Designing a two-helix minibinder against Streptococcus Gap3

Target sequence, possibly a single domain of Gap3: MTKQLISEIYWNEIRKGENYLYGSQIKFQEDLVNFYNPQLASGKPIVTFKSRTNYQGDRHSPDLPILIQGNRYLLEYQIDAVPANSFFLQLDFFNRQAEQIESIVLRNSGESFIFPKDTFTYTLTLMSAGCQSVTYQKFMIYDINDEEKKNHIVENRYLRELLPKDLDLVKNLIEYI

Starting binder, 64 residues: QLTRAQRDSLQRIYDRLMEAFYEQVEEAGANGASEADRERQLEDHERFAQQLIQYLYQRLRAQQ

Backbone model:
Amino acid sequence: MTKQLISEIYWNEIRKGENYLYGSQIKFQEDLVNFYNPQLASGKPIVTFKSRTNYQGDRHSPDLPILIQGNRYLLEYQIDAVPANSFFLQLDFFNRQAEQIESIVLRNSGESFIFPKDTFTYTLTLMSAGCQSVTYQKFMIYDINDEEKKNHIVENRYLRELLPKDLDLVKNLIEYI
Amino acid sequence: QLTRAQRDSLQRIYDRLMEAFYEQVEEAGANGASEADRERQLEDHERFAQQLIQYLYQRLRAQQ
């Protein structure tokens, strides 16, 4: 069994509604974010990452990757809290009607989950378990899969159908990568 | 893994695509497309942009 890194999730900026701002001090440094709030109650969200955004209003890309229904993934993190281990992670999965179809709590780095069927969007939330501060570097999502490769992203029909037209829009930027 | 410059480049590609896609959706509305049709069109565009970025991310990692 191999694990393949598919995404690294950084906390890049203050985002209203996605960051707990009330009474919080958040300092962004080159490779990490320091969150401090000694009044933060257990069970409060600290930061929420989204798999879909309203680009017109949000002006940023989604934080979370596209995942394949039924596949197993592994989530690791580089996050420290004071007191130690005073946080947990929550994945919430929603269908097209915005109904929550599943909620998963992860307490340790390296735990796995199955991406539920009928998921339209999902969020990953860093939750307080009584922390006063957090030093956040990133989340990492890995594909862990017993079959050699079932990479539907490479063979996605939307990408094929749109490639000639939409690639012209960004061709020069892609070439500089 | 990816450098800051590489991550910034992926973000610029996403932004450029989405700006163009919003213009396309606005043009469709001016040409009589319903709000439901425009929402579906935008959803398809957003998924395409996300898939392309995810593909490019993997390509960049493979080059390292």

The binder's first helix lies along target Y10, Y55, S61 and P62 and reaches a hydrophobic patch around V170, L173 and I174. Its second helix passes target I66 and the strand from L5 to E8. All structures and binding effects here, however plausible, are computed predictions rather than measurements. Each mutant is compared with the baseline, the best design so far, and its changes are kept only if it beats that design.

Binder Q1 only grazes target L5 and E8. Is Q1S predicted to help or hurt?

Result: It helps, and S1 joins the baseline. Serine hydrogen-bonds to target E8 and K138, so a small hydroxyl group seems to suit this charged pair.

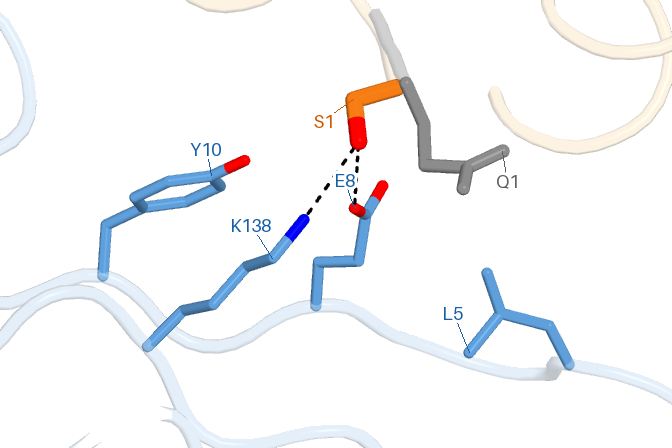
Q1S near target E8 and K138, with the old side chain gray, the new one orange and target residues blue. Here and below, any dashes link polar atoms that lie close in one sampled model; the description keeps to bonds found in a majority of the models.

Binder Q50 rests against target P62 and I66 and hydrogen-bonds to the L64 backbone. Would the Q50V mutant be a stronger or a weaker candidate?

Result: Neither; its predicted binding is about equivalent. Valine keeps the packing but loses the hydrogen bond, which appears dispensable.

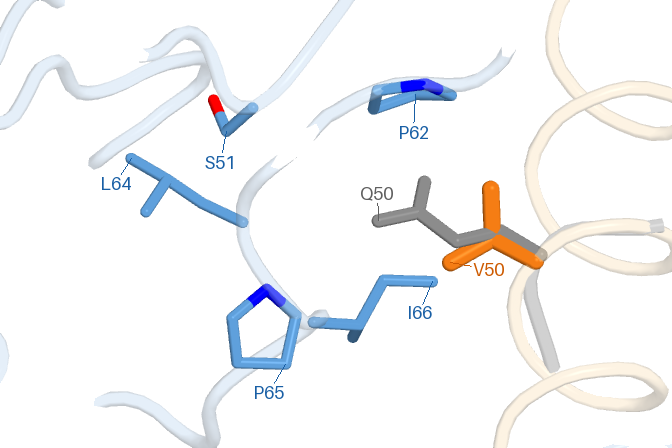
Q50V beside target P62, L64 and I66.

Binder Q54 lies against target P65 and I66 and bonds to the I66 backbone, while binder L56 brushes target I174. Tighter or looser binding after Q54D and L56F?

Result: Much looser, by prediction, with no reliable placement of the binder. Aspartate is shorter than glutamine and lacks its donor group, which could matter, but either change may be responsible.

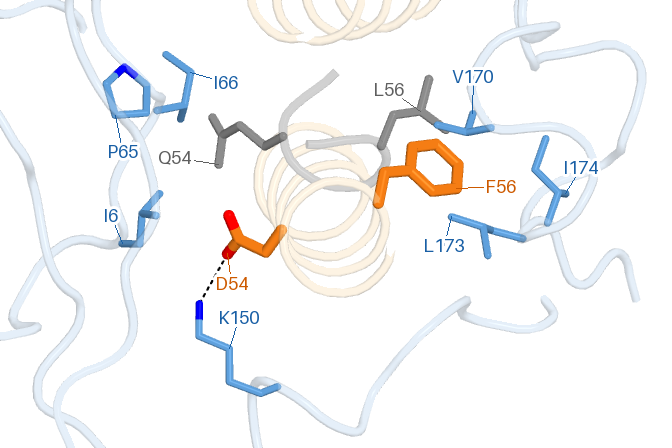
Q54D and L56F with target P65, I66 and I174.

Binder S1 bonds to target E8 and K138, and binder R7 leans on target Y10. What's the likely effect of S1Y with R7L?

Result: Likely a large loss in binding. Leucine still meets target Y10, while tyrosine lies against target L5 and E8 without serine's hydrogen bonds. Losing those bonds, the arginine or both may be the cost.

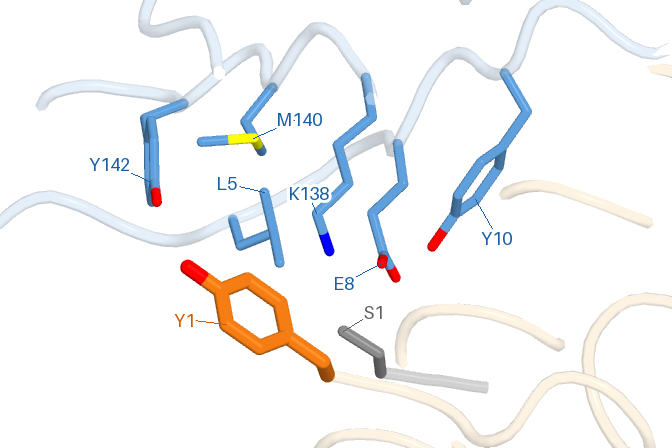
S1Y near target L5, E8 and K138.

Binder F48 touches target L163, and binder R7 touches target Y10. Do R7K and F48W help or hurt?

Result: They are predicted to hurt. Lysine stays on target Y10, and tryptophan moves to target L162 and L167. Binder R40 also comes close to target R96, a possible repulsion that cannot be pinned on either change.

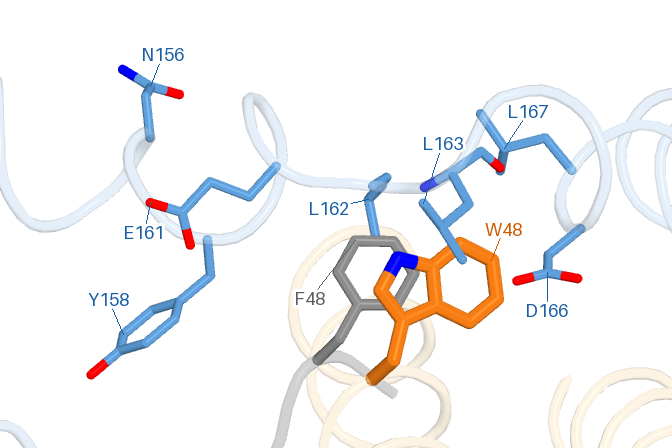
F48W among target L162, L163 and L167.

Binder Q11 hydrogen-bonds to target S61, and binder L52 contacts target I174. Would Q11H with L52M make a stronger or a weaker candidate?

Result: Neither, the model suggests. Histidine keeps the bond and methionine keeps the hydrophobic contact, so each appears to do its predecessor's job.

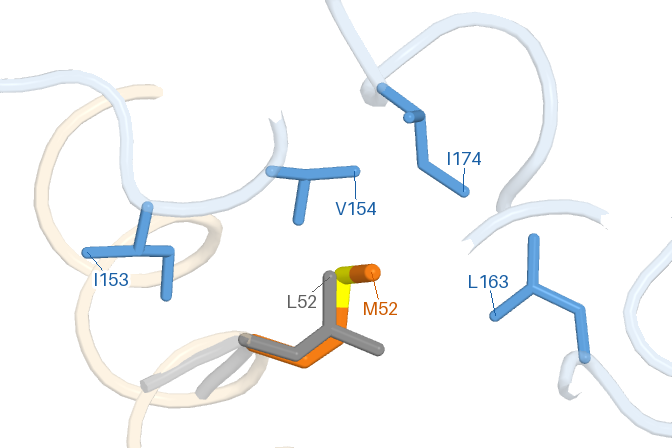
L52M near target L163 and I174.

Binder L56 skims target I174, and binder Q58 bonds to the backbone of target L5 and I6. Tighter or looser after L56F and Q58E?

Result: Neither, really, in the prediction. Phenylalanine spreads over target V170, L173 and I174, while glutamate holds no lasting contact, so a gain and a loss may cancel. That L56F is tolerated here casts suspicion on Q54D in the earlier pair.

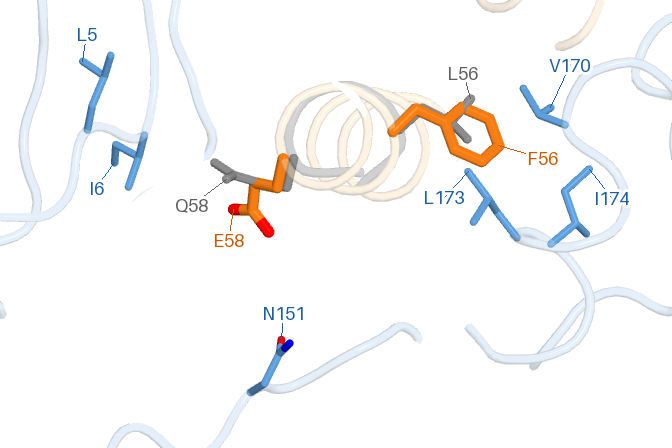
L56F and Q58E with target L5, I6, V170, L173 and I174.

Binder R7 rests on the ring of target Y10. What's the likely effect of R7H alone?

Result: Likely a loss in binding. Histidine makes no consistent contact, and binder Q58 loses its bond to the target I6 backbone. Arginine's long reach and flat, charged tip may suit the aromatic ring especially well.

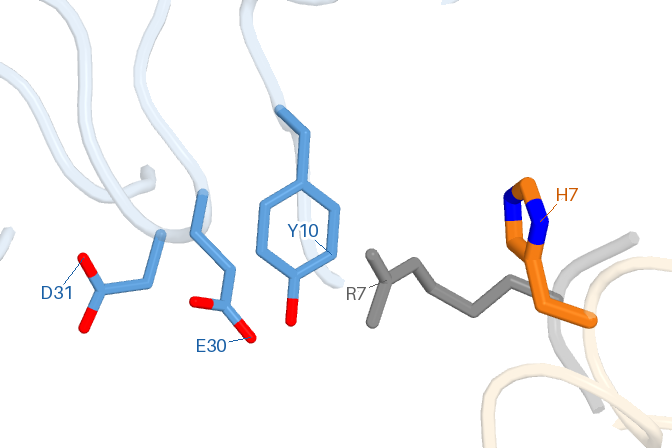
R7H near target Y10, E30 and D31.

Binder R16 has no stable partner in this baseline, while binder R7 has target Y10. Do R7N and R16V help or hurt?

Result: They are predicted to hurt badly. Neither new residue engages the target. The lost Y10 contact echoes R7H, though valine, a poor helix former, could add to the damage.

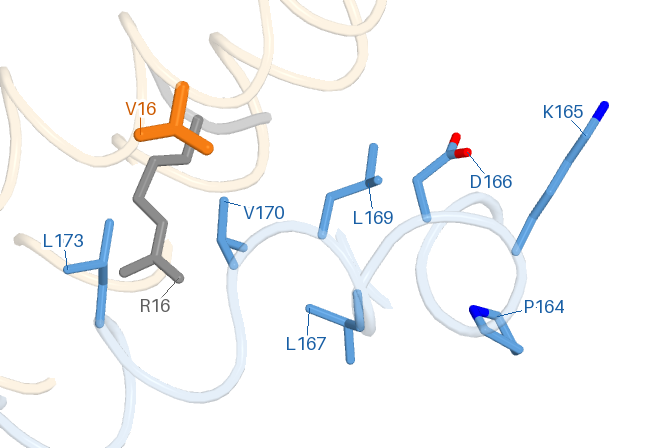
R16V near target D166, V170 and L173.

Binder D15 touches and hydrogen-bonds to target Y55, whereas binder N31 has no regular contact. Would D15N with N31Q be a stronger or a weaker candidate?

Result: Far weaker, it seems, as the model finds no dependable binding arrangement. The contacts do not explain why such modest changes cost so much.

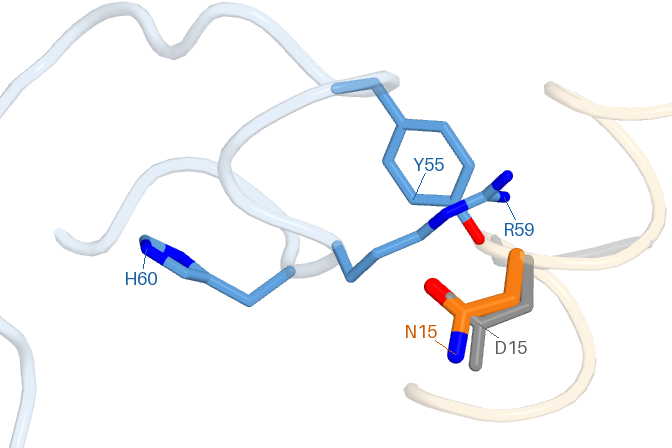
D15N, laid onto the earlier design's pose, near target Y55, R59 and H60.

Binder Q51 sits against target I66, and binder Y57 covers target I6 and S7 and bonds to E8. Tighter or looser after Q51L and Y57Q?

Result: Neither, as modelled. Glutamine only skims target I6, but leucine adds target Y158, and binder R61 gains a salt bridge to target E8. These new contacts may offset the missing ring.

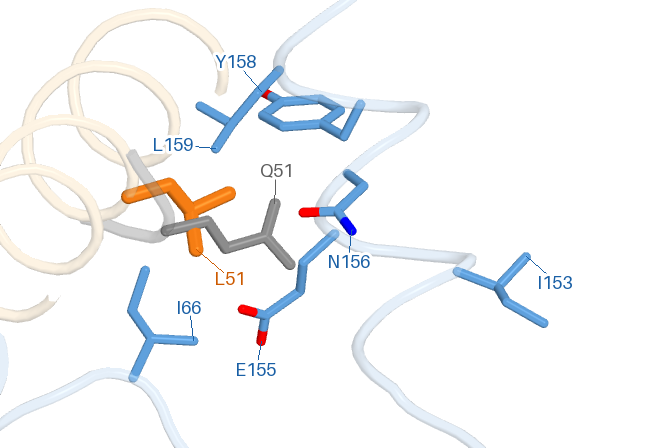
Q51L near target I66 and Y158.

Binder Q50 meets target P62, L64 and I66, while binder L60 has no firm contact. What's the likely effect of Q50K with L60I?

Result: Likely a loss in binding. Lysine keeps the bond to the target L64 backbone and the I66 contact but leaves P62, and isoleucine finds no partner. The lost proline contact or the added charge may be responsible.

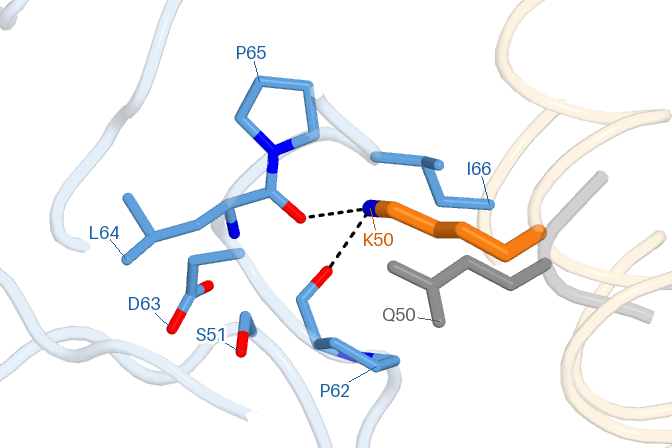
Q50K beside target P62, L64 and I66.

Binder F48 lies against target L163. Does F48N help or hurt?

Result: Neither, by prediction. Asparagine gives up the contact, and binder salt bridges shift, with R16 gaining target D166 and E46 losing target R52. The aromatic ring appears optional.

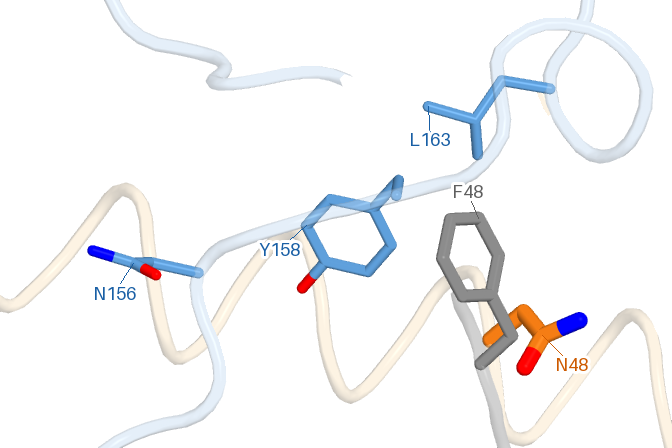
F48N near target Y158 and L163.

The binder's own Y55 contacts target I153, and binder R7 contacts target Y10. Would R7S with Y55H be a stronger or a weaker candidate?

Result: Far weaker in the prediction. Serine loses target Y10, histidine only brushes target L173, and binder S1 loses its hydrogen bonds. This fits the pattern at position 7, though Y55H may contribute.

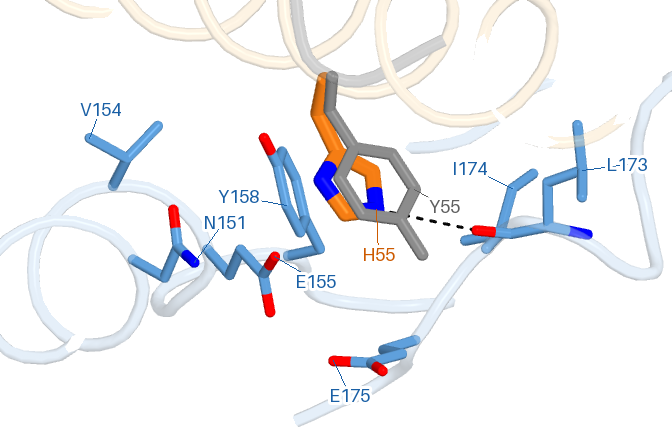
Binder Y55H near target V154, L173 and I174.

Binder D15 bonds to target Y55, and binder L60 lacks a lasting partner. Tighter or looser after D15V and L60I?

Result: Tighter, by prediction, and both changes enter the baseline. Valine settles against target R59 and H60, and binder R16 pairs with target D166. Isoleucine again shows no stable contact, so valine's packing is the more visible explanation, but it is not tested alone.

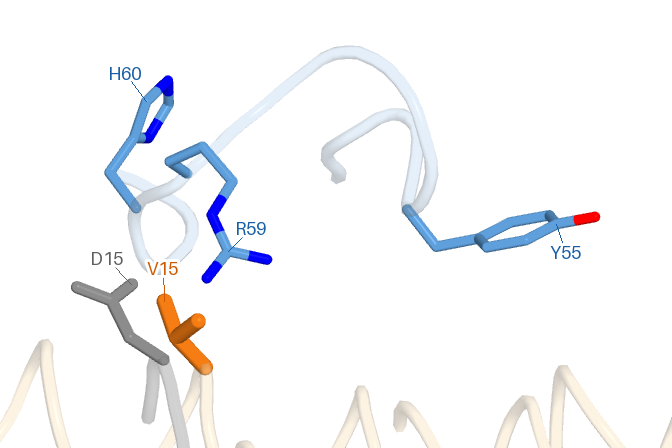
D15V near target Y55, R59 and H60.

Binder E19 forms a salt bridge with target R59. Binder Q50 now bonds to the target S51 backbone and rests on P62 and I66. What's the likely effect of E19D with Q50H?

Result: Likely a gain in binding, and both are kept. The binder shifts, and V15 leaves target R59 and H60. Aspartate retains the salt bridge and bonds to target Y55, while histidine lies across target P62, P65 and I66 and bonds to the L64 backbone. Either change, or the shift itself, could supply the gain.

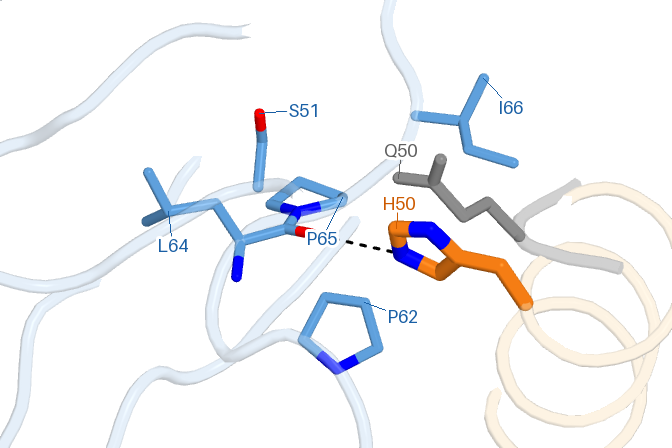
Q50H among target P62, L64, P65 and I66.

The best design carries Q1S, D15V, E19D, Q50H and L60I, and is predicted to bind far better than the start: SLTRAQRDSLQRIYVRLMDAFYEQVEEAGANGASEADRERQLEDHERFAHQLIQYLYQRIRAQQ

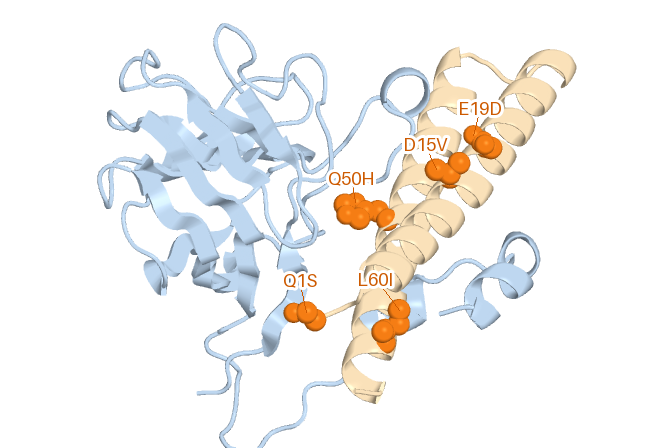
The final complex, target pale blue and binder pale orange, with side chains that differ from the start as orange spheres.

What does Gap3 want from a binder? The predictions favor a small polar residue at binder position 1 for target E8 and K138, and arginine at 7 against target Y10. Every mutant replacing R7 fares worse, even those that keep that contact, though only R7H is tested alone.

Around target Y55 and R59, they favor valine at 15 and aspartate at 19, with binder Y14, M18 and Y22 surrounding the target's ring. Beside target P62 to I66, they favor histidine at 50 and glutamine at 54. These preferences come from paired changes or contacts alone, so they are less certain. Hydrophobic binder residues I13, L17 and L56 cover the patch from target L169 to I174.

Binder positions 11, 48, 51, 52 and 56 to 58 tolerate at least some substitution. The predictions argue against giving up R7 and, more tentatively, against tyrosine at 1, asparagine at 15, lysine at 50 and aspartate at 54.